# Reshaping an antibody Fv against VapC

Our target is the bacterial putative ribonuclease VapC: MKKIQIDTNGYAAFKRNNPIALEILRTAEYIGISVVVIGELLGGFKGGNKEKKNMEELNKFLDSPRVYILQIDEETAEFYAKIYWGLKKKGNPIPSNDMWVAASTMRHGISLFTFDEHFHLIDGLILKNTTF

Our starting Fv, with heavy (HC) and light (LC) chains each numbered sequentially: VH: EVQLQESGPSLVKPSQTLSLTCSVTGDSGSLDGLSWIRKFPGNKLEYMGYINILGRSYYHPSLKSRISITRDTSKNQYYLQLNSVTTEDTATYYCASKHLDVWGAGTTVTVSS VL: DIVLTQSPATLSVTPGDSVSLSCRASQSVGKYLHWYQQKSHESPRLLIKYASDLESGIPSRFSGSGSGTDFTLSINSVETEDFGMYFCQQSYELPFTFGGGTKLEIK

Predicted complex (target, then binder):
């Protein structure tokens, strides 16, 4: 079964009708979205002038039977700590929210769909192929 | 672990409003939304609707005119209201997670004069 | 609404028998078909998700198969704790719908 998580830029690409994002989301049988990603989206909506429309679209996305909201638990924190120290030893810090998204992806044993190159630095993270 | 428990009256008169509460205990932060389901006499199950983590509700079209699903996040409680009940609303009522993988114990409600 | 038709309505067996329960959808639901067990005085318990994926903690004697419109729940060597009601449920679209159930009872 094709199981993915999306990050904030993956959701944004989907809303812009990016053909790669449309195809990946069309074929995925399980679409995870972390509470961290939801927080970033809500924060971004409050900073713009289309909050009502953006909230309606997000609620419709969350209502899909294929969409799963990924919570943060103690096991997620264990993955976060491993990622944090692995990146620190390499001298390759990335934003904290990206580490939480990677941790939640690994915690749930799925792959991550993202266009953000930072995630390639994380050992053990499985990335959804976005190239052919 | 998350645990769900329904509460409310076991007997409601026709034309009244049925009001039920689902209390969430344990790992409440793992709940991604809450659904209400009922089982009629004769073992027919009906999905009534749900409320997502952002507080927006979906309702079964056949109930939309008389159902309300709400929540109080400060109490970890979810609420079902069903207006203008008839004897056809006699059922066991369950709350469950959004994807129906965790269920409460159920509460039986009889609508009778 | 997507109608799910379960057959047979009742299945009488002896412990140790192997059985198959059928669920047929009125339109394709892909793999978005799930199986539940409900024993007397209990709430429904998820057994199989996405047609064939065994839920954590469910004995391996339970298995599911099918896609589209025709689905089967199989129980290899029924045990005494398996008697009760079995429901299929689709999650292809809202509202979710359930089959009418199959009662598995002791012969």
């Amino acid at each position: 079964m094709k199981k993915i998580q999306i990050d904030t830029n993956g959701y944004a690409a989907f809303k812009r009708n990016n053909p790669i994002a449309l195809e990946i989301l069309r074929t995925a049988e399980y679409i995870g979205i972390s509470v961290v990603v939801i927080g970033e989206l809500l924060g971004g909506f409050k900073g713009g002038n289309k909050e009502k429309k953006n909230m309606e679209e997000l609620n419709k996305f969350l209502d899909s039977p294929r969409v799963y909201i990924l919570q943060i638990d103690e096991e997620t924190a264990e993955f976060y700590a491993k990622i944090y120290w692995g990146l620190k030893k390499k001298g390759n810090p990335i934003p904290s929210n990206d580490m939480w998204v990677a941790a939640s992806t690994m915690r749930h044993g799925i792959s991550l769909f993202t266009f953000d190159e930072h995630f390639h630095l994380i050992d053990g993270l499985i990335l959804k192929n976005t190239t052919f | 672990e998350v645990q769900l428990q329904e509460s409310g009256p076991s007997l409601v008169k026709p034309s009244q409003t049925l009001s039920l509460t689902c209390s969430v205990t344990g790992d409440s932060g793992s709940l991604d939304g809450l659904s209400w389901i009922r089982k009629f006499p004769g073992n027919k199950l009906e999905y009534m609707g749900y409320i997502n983590i952002l507080g927006r509700s979906y309702y079964h079209p056949s109930l939309k005119s008389r159902i309300s699903i709400t929540r109080d996040t400060s109490k970890n409680q979810y609420y079902l209201q069903l207006n203008s009940v008839t004897t056809e609303d006699t059922a066991t009522y369950y709350c469950a997670s959004k994807h129906l993988d965790v269920w409460g114990a159920g509460t039986t409600v009889t609508v009778s004069s | 609404d997507i109608v799910l038709t379960q057959s047979p309505a009742t299945l009488s067996v002896t412990p140790g028998d192997s059985v198959s329960l059928s669920c047929r959808a009125s339109q394709s639901v892909g793999k978005y078909l799930h199986w539940y067990q409900q024993k007397s005085h209990e709430s429904p318990r998820l057994l199989i998700k996405y047609a064939s994926d065994l839920e954590s903690g469910i004995p391996s004697r339970f298995s599911g198969s099918g896609s589209g419109t025709d689905f089967t729940l199989s129980i290899n060597s029924v045990e005494t704790e398996d008697f009760g009601m079995y429901f299929c449920q689709q999650s292809y679209e809202l509202p979710f719908t359930f089959g009418g159930g199959t009662k598995l009872e002791i012969k």

Every structure and outcome here is a computational prediction, and none has been checked by experiment.

## Round 1: HC R56S + LC Y32H + LC Y92L

We begin with HC R56S + LC Y32H + LC Y92L, and predicted affinity is about the same. The serine still meets target N59, the histidine still meets target R66, and LC 92 only grazes target P65 either way. The starting Fv remains our working design.

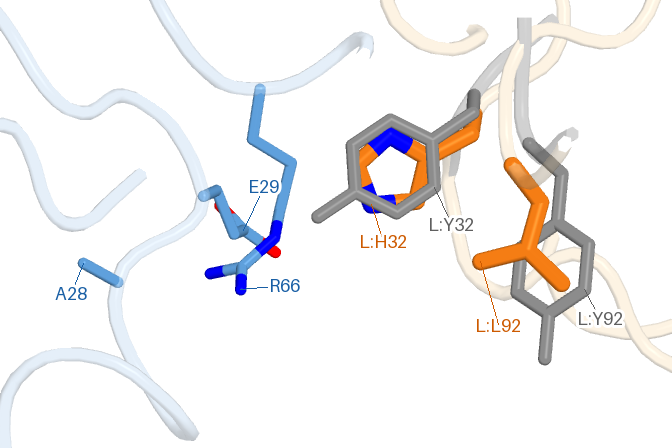
LC Y32H and LC Y92L with target A28, E29 and R66, showing old side chains in gray, new ones in orange and target residues in blue. The close-ups each come from a single predicted structure, whose polar contacts are dashed; the text counts only contacts that most of the models share.

## Round 2: HC L54F + LC S91A

With HC L54F + LC S91A, predicted affinity increases. In CDR-H2, leucine rests against target L58 and L62; phenylalanine also reaches L42 and M55, plausibly filling this hydrophobic patch better. Elsewhere, HC D32 gains a hydrogen bond to the target I69 backbone, and HC R56 a salt bridge to target D63. LC 91 stays marginal, though we cannot separate the swaps. We keep both.

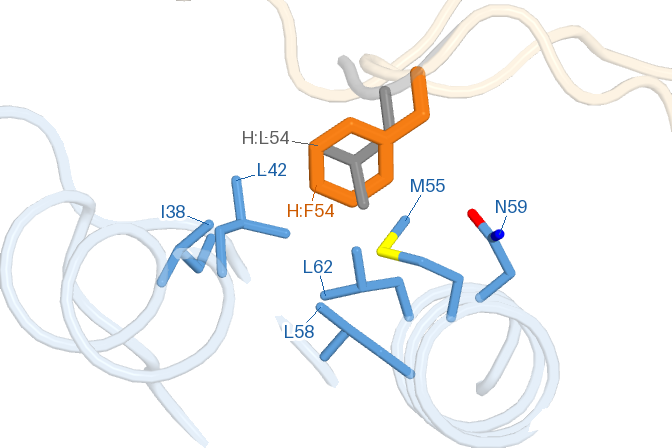
HC L54F with target I38, L42, M55, L58, N59 and L62.

## Round 3: HC G29T + HC N52Q + LC L94H

HC G29T + HC N52Q + LC L94H scores below the working design. The HC positions keep their hydrogen bonds to target Q71 and N59, and the histidine settles against target P65. But HC F54 trades target L58 for I38, and HC D32 and HC K98 lose bonds to the target backbone at I69 and S64. That suggests a shifted fit, with no single swap clearly responsible. We drop them.

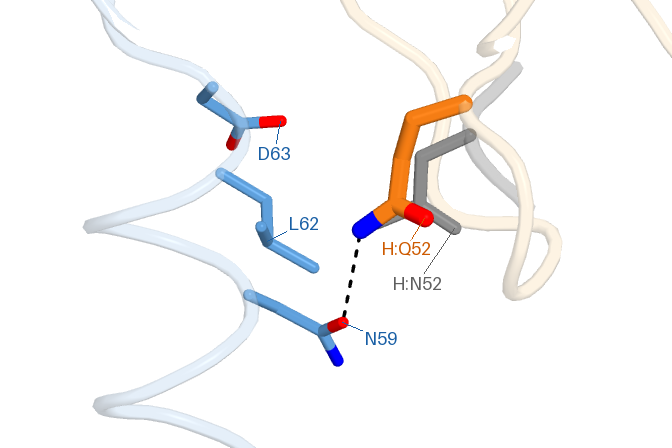
HC N52Q with target N59, L62 and D63.

## Round 4: HC D32E

Now take HC D32E alone: it is expected to be a stronger binder. This CDR-H1 residue keeps its packing and backbone hydrogen bond at target I69, and now also lies against target Y68. The extra methylene probably supplies the reach. Although the HC R56 salt bridge and an HC H99 bond to the target P65 backbone disappear, the swap goes forward.

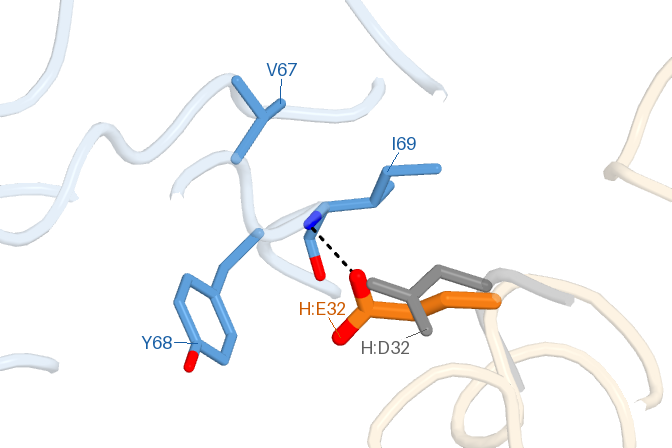
HC D32E with target V67, Y68 and I69.

## Round 5: LC E93D + LC L94Y

LC E93D + LC L94Y leaves predicted affinity essentially unchanged. In CDR-L3, the aspartate loses a faint contact with target P65, while the tyrosine, replacing a peripheral leucine, leans on that proline and bonds to the target D63 backbone. The added contacts bring no evident benefit, so we keep neither swap.

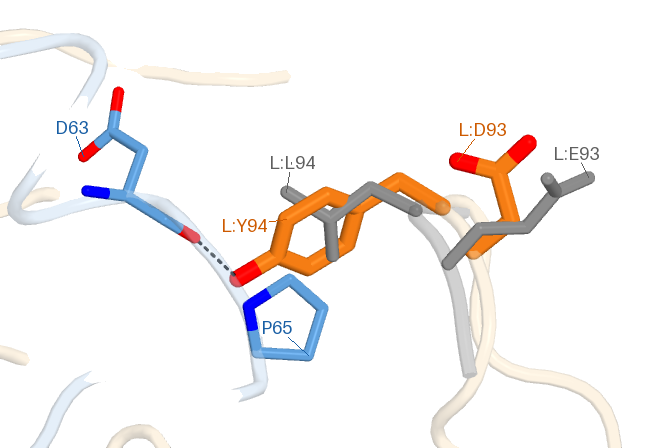
LC L94Y and LC E93D with target D63 and P65.

## Round 6: LC F96V

For LC F96V, predicted affinity is lower. The CDR-L3 phenylalanine sits against target P65, which valine hardly reaches. New contacts elsewhere, including LC L94 against target D63, apparently fail to compensate. Valine seems too short, and we set it aside.

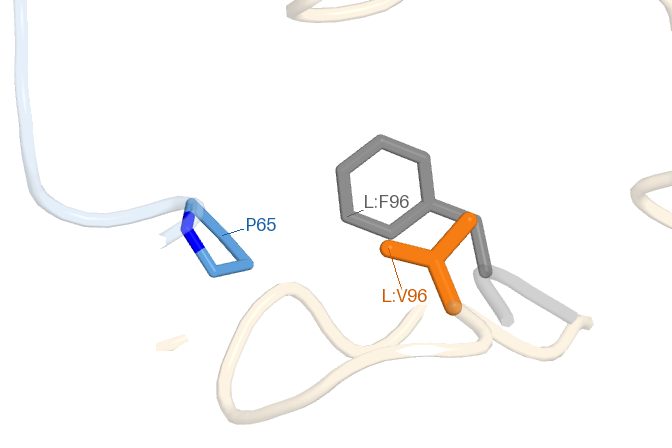
LC F96V with target P65.

## Round 7: HC E32D + LC Y50G

HC E32D + LC Y50G is expected to be a weaker binder. Returning to aspartate gives up the packing against target Y68. In CDR-L2, glycine removes the tyrosine's hydrogen bond to that same residue and its contact with target M1. Round 4 suggests the aspartate costs something; the glycine's share is unknown. Neither goes forward.

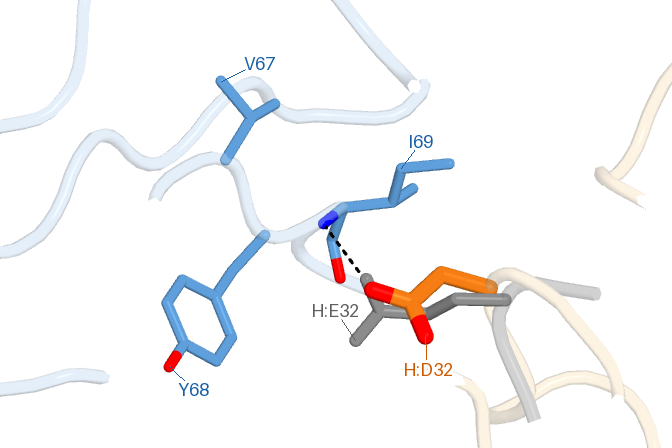
HC E32D with target V67, Y68 and I69.

## Round 8: HC Y58R + HC K98R

Next comes HC Y58R + HC K98R, which scores above the working design. Where tyrosine has no lasting contact, HC R58 forms a salt bridge with target D63. In CDR-H3, lysine bonds to the target backbone at L62, S64 and V67, whereas arginine bonds at L62, D63 and S64. Its broad guanidinium group suits neighboring carbonyls. Either swap could explain the gain, and we carry both forward.

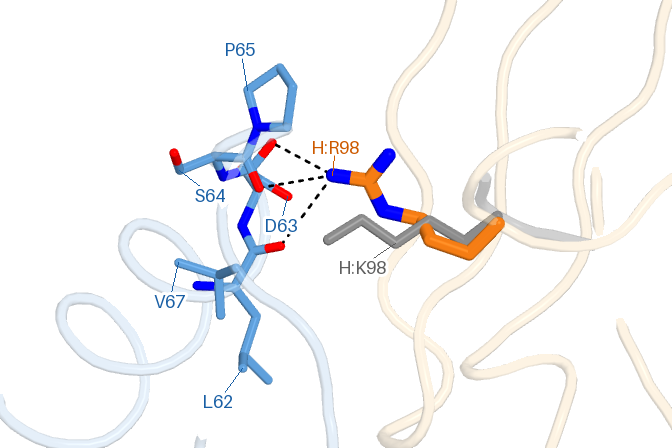
HC K98R with target L62, D63, S64, P65 and V67.

## Round 9: LC A91L

With LC A91L, predicted affinity decreases sharply. Alanine just brushes target P65, and leucine adds only a faint touch on target Y68, so the contacts do not explain the drop. Perhaps the larger side chain crowds the antibody's own loops. Alanine stays.

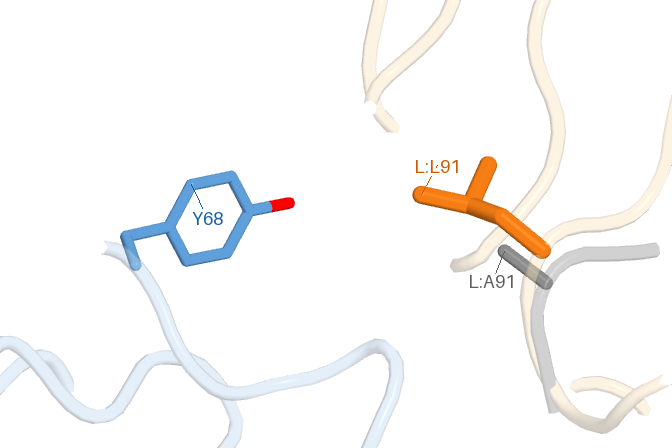
LC A91L with target Y68.

## Round 10: HC R56S + LC Y32N + LC Y92L

HC R56S + LC Y32N + LC Y92L scores about level with the working design. Serine gives up a salt bridge to target D63, which HC R56 has by now regained, and most of its contact with target N59. Asparagine loses the tyrosine's packing against target E29 and R66, and LC 92 remains peripheral. Those contacts look dispensable, but we adopt nothing.

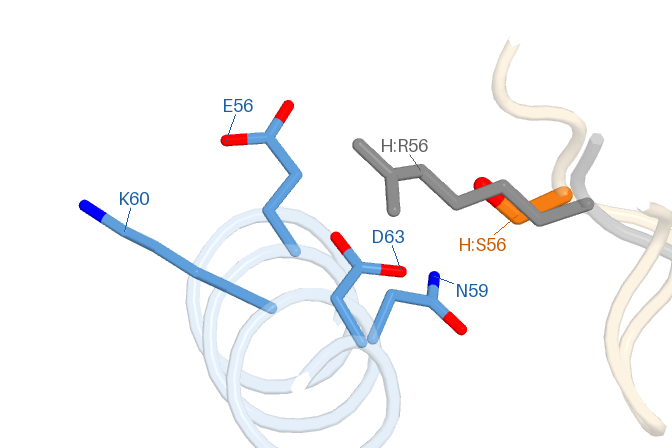
HC R56S with target E56, N59, K60 and D63.

## Round 11: HC S30G + LC K31I

After HC S30G + LC K31I, predicted affinity hardly moves. HC 30 skims target Q71 with or without a side chain. In CDR-L1, isoleucine exchanges lysine's slight contact with target E29 for packing against target M1. These positions seem tolerant, and the working design stands.

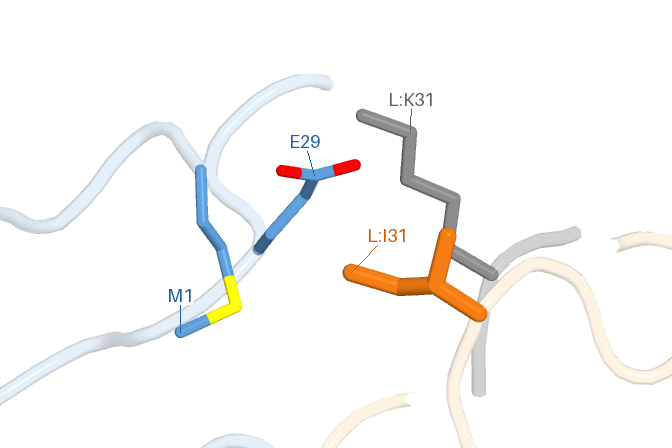
LC K31I with target M1 and E29.

## Round 12: HC F54H + HC R98A

HC F54H + HC R98A is expected to be a far weaker binder. The variant cannot be placed reliably on the target, so we reason from what it removes. Histidine is a more polar ring for the hydrophobic patch, and alanine cannot reproduce arginine's bonds to the backbone of target L62, D63 and S64. Either could matter, and we discard both.

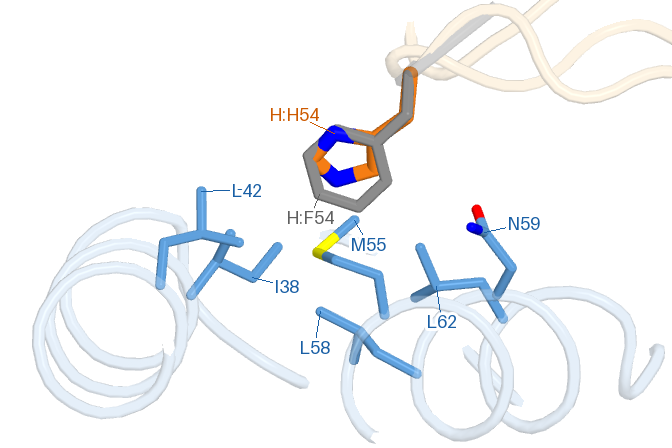
HC F54H, laid onto the earlier design's pose, with target I38, L42, M55, L58, N59 and L62.

## Round 13: HC G29T + HC H99Y

With HC G29T + HC H99Y, predicted affinity is much lower, and again no trustworthy complex emerges. In the working design, the HC G29 backbone bonds to target Q71, while HC H99 nestles against target P65 and Y68 and bonds to the V67 backbone. Tyrosine may be too bulky there, but HC G29T also features in round 3's decline, so we cannot assign blame. We keep neither.

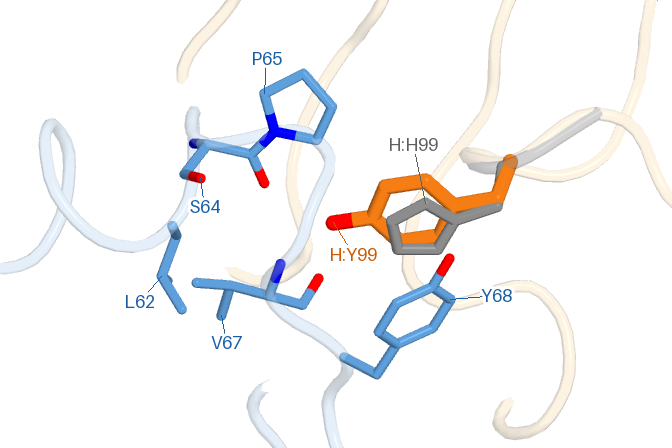
HC H99Y, laid onto the earlier design's pose, with target L62, S64, P65, V67 and Y68.

## Round 14: LC F96L

LC F96L makes no appreciable difference to predicted affinity. Leucine preserves the packing against target P65 that valine largely loses, and LC L94 picks up target D63. Reach therefore seems to matter more than aromaticity here. The working design is unchanged.

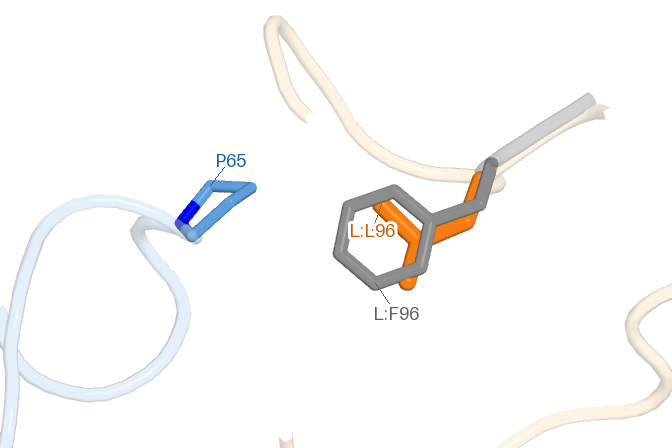
LC F96L with target P65.

## Round 15: LC Y32N + LC Y92L + LC F96L

Combine LC Y32N + LC Y92L + LC F96L, and predicted affinity is higher. Asparagine keeps target R66 but releases E29, LC L92 lightly touches target P65 and R66, and LC L96 holds the proline. Nearby, LC L94 now presses against target D63 and P65, while HC I53 loses target L62.

Notice that each swap has already appeared in a neutral round. Together, and with HC R56 retained, the smaller side chains may let CDR-L3 settle closer. All three join the working design.

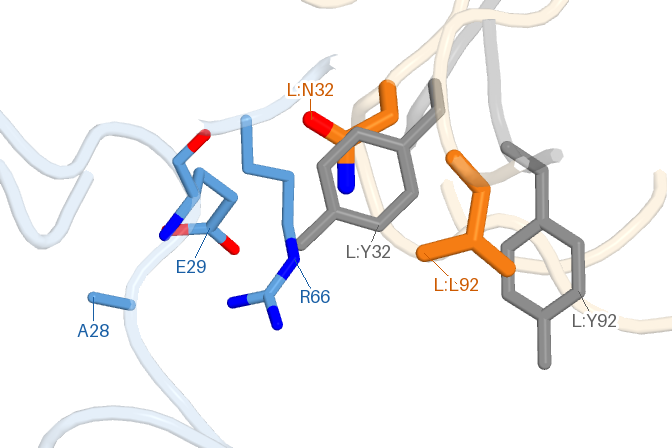
LC Y32N and LC Y92L with target A28, E29 and R66.

## Round 16: HC F54G + LC Y50S

HC F54G + LC Y50S scores far below the working design. Glycine abandons target L42, M55, L58 and L62. Serine loses target M1 and the hydrogen bond to Y68, and scarcely reaches E29. HC N52 also loses its bond to target N59. Removing both rings probably strips away too much buried surface, so we reject the pair.

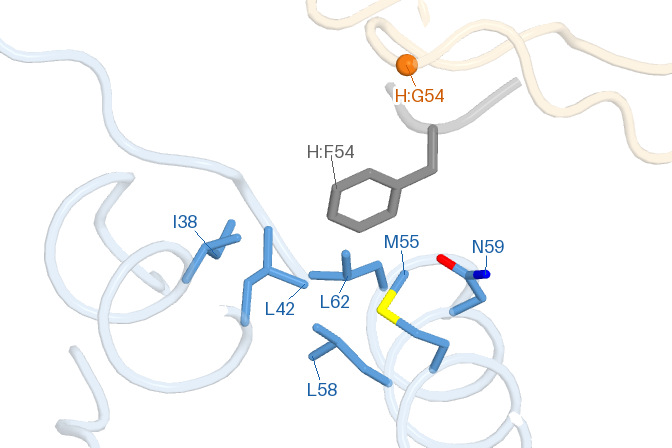
HC F54G with target I38, L42, M55, L58, N59 and L62.

## Round 17: HC R56F

With HC R56F, predicted affinity holds roughly steady. Phenylalanine lies against target N59 just as arginine does. As the serine variants also suggest, this position does not seem to need a charge. We leave the arginine in place.

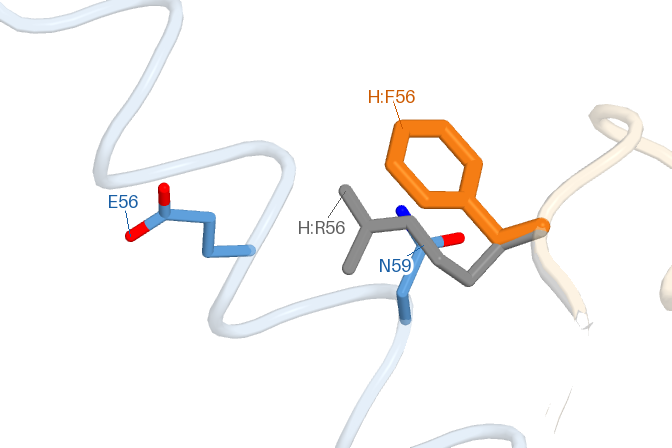
HC R56F with target E56 and N59.

## HC D32E + L54F + Y58R + K98R, with LC Y32N + S91A + Y92L + F96L

Our best design comes from round 15 and is expected to be a far stronger binder than the starting Fv.

Here is its sequence: VH: EVQLQESGPSLVKPSQTLSLTCSVTGDSGSLEGLSWIRKFPGNKLEYMGYINIFGRSRYHPSLKSRISITRDTSKNQYYLQLNSVTTEDTATYYCASRHLDVWGAGTTVTVSS VL: DIVLTQSPATLSVTPGDSVSLSCRASQSVGKNLHWYQQKSHESPRLLIKYASDLESGIPSRFSGSGSGTDFTLSINSVETEDFGMYFCQQALELPLTFGGGTKLEIK

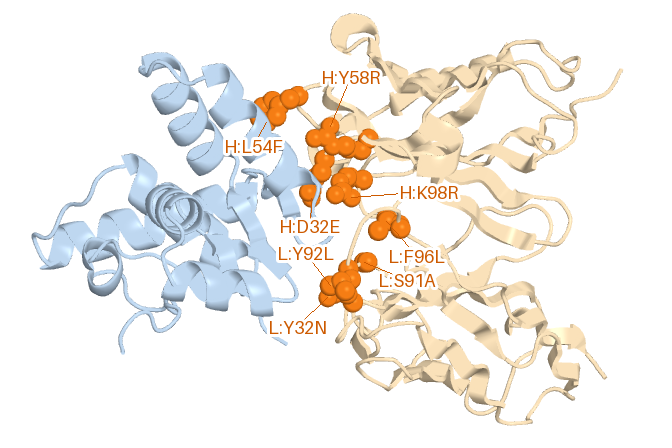
The final complex, with the target pale blue, the binder pale orange and side chains that differ from the start as orange spheres.

So what does VapC want from a binder? The predictions favor a large hydrophobic ring at HC 54, covering target L42, M55, L58 and L62. They favor arginines together at HC 58 and HC 98, one pairing with target D63 and the other bonding to the backbone around it. At HC 32, they prefer glutamate to aspartate, probably because it reaches target Y68 as well as I69.

The favored design also retains HC H99 against target P65 and Y68, and LC Y50 bonded to target Y68. LC 96 appears to need a hydrophobic side chain long enough to meet target P65, with leucine doing best alongside LC N32 and LC L92. LC 91 is best kept small, while HC 56 tolerates varied chemistry.

Finally, the predictions argue against valine at LC 96 and leucine at LC 91. They also disfavor combinations that replace HC F54, HC R98, HC H99 or LC Y50, or that introduce HC G29T, although those swaps are never tried alone.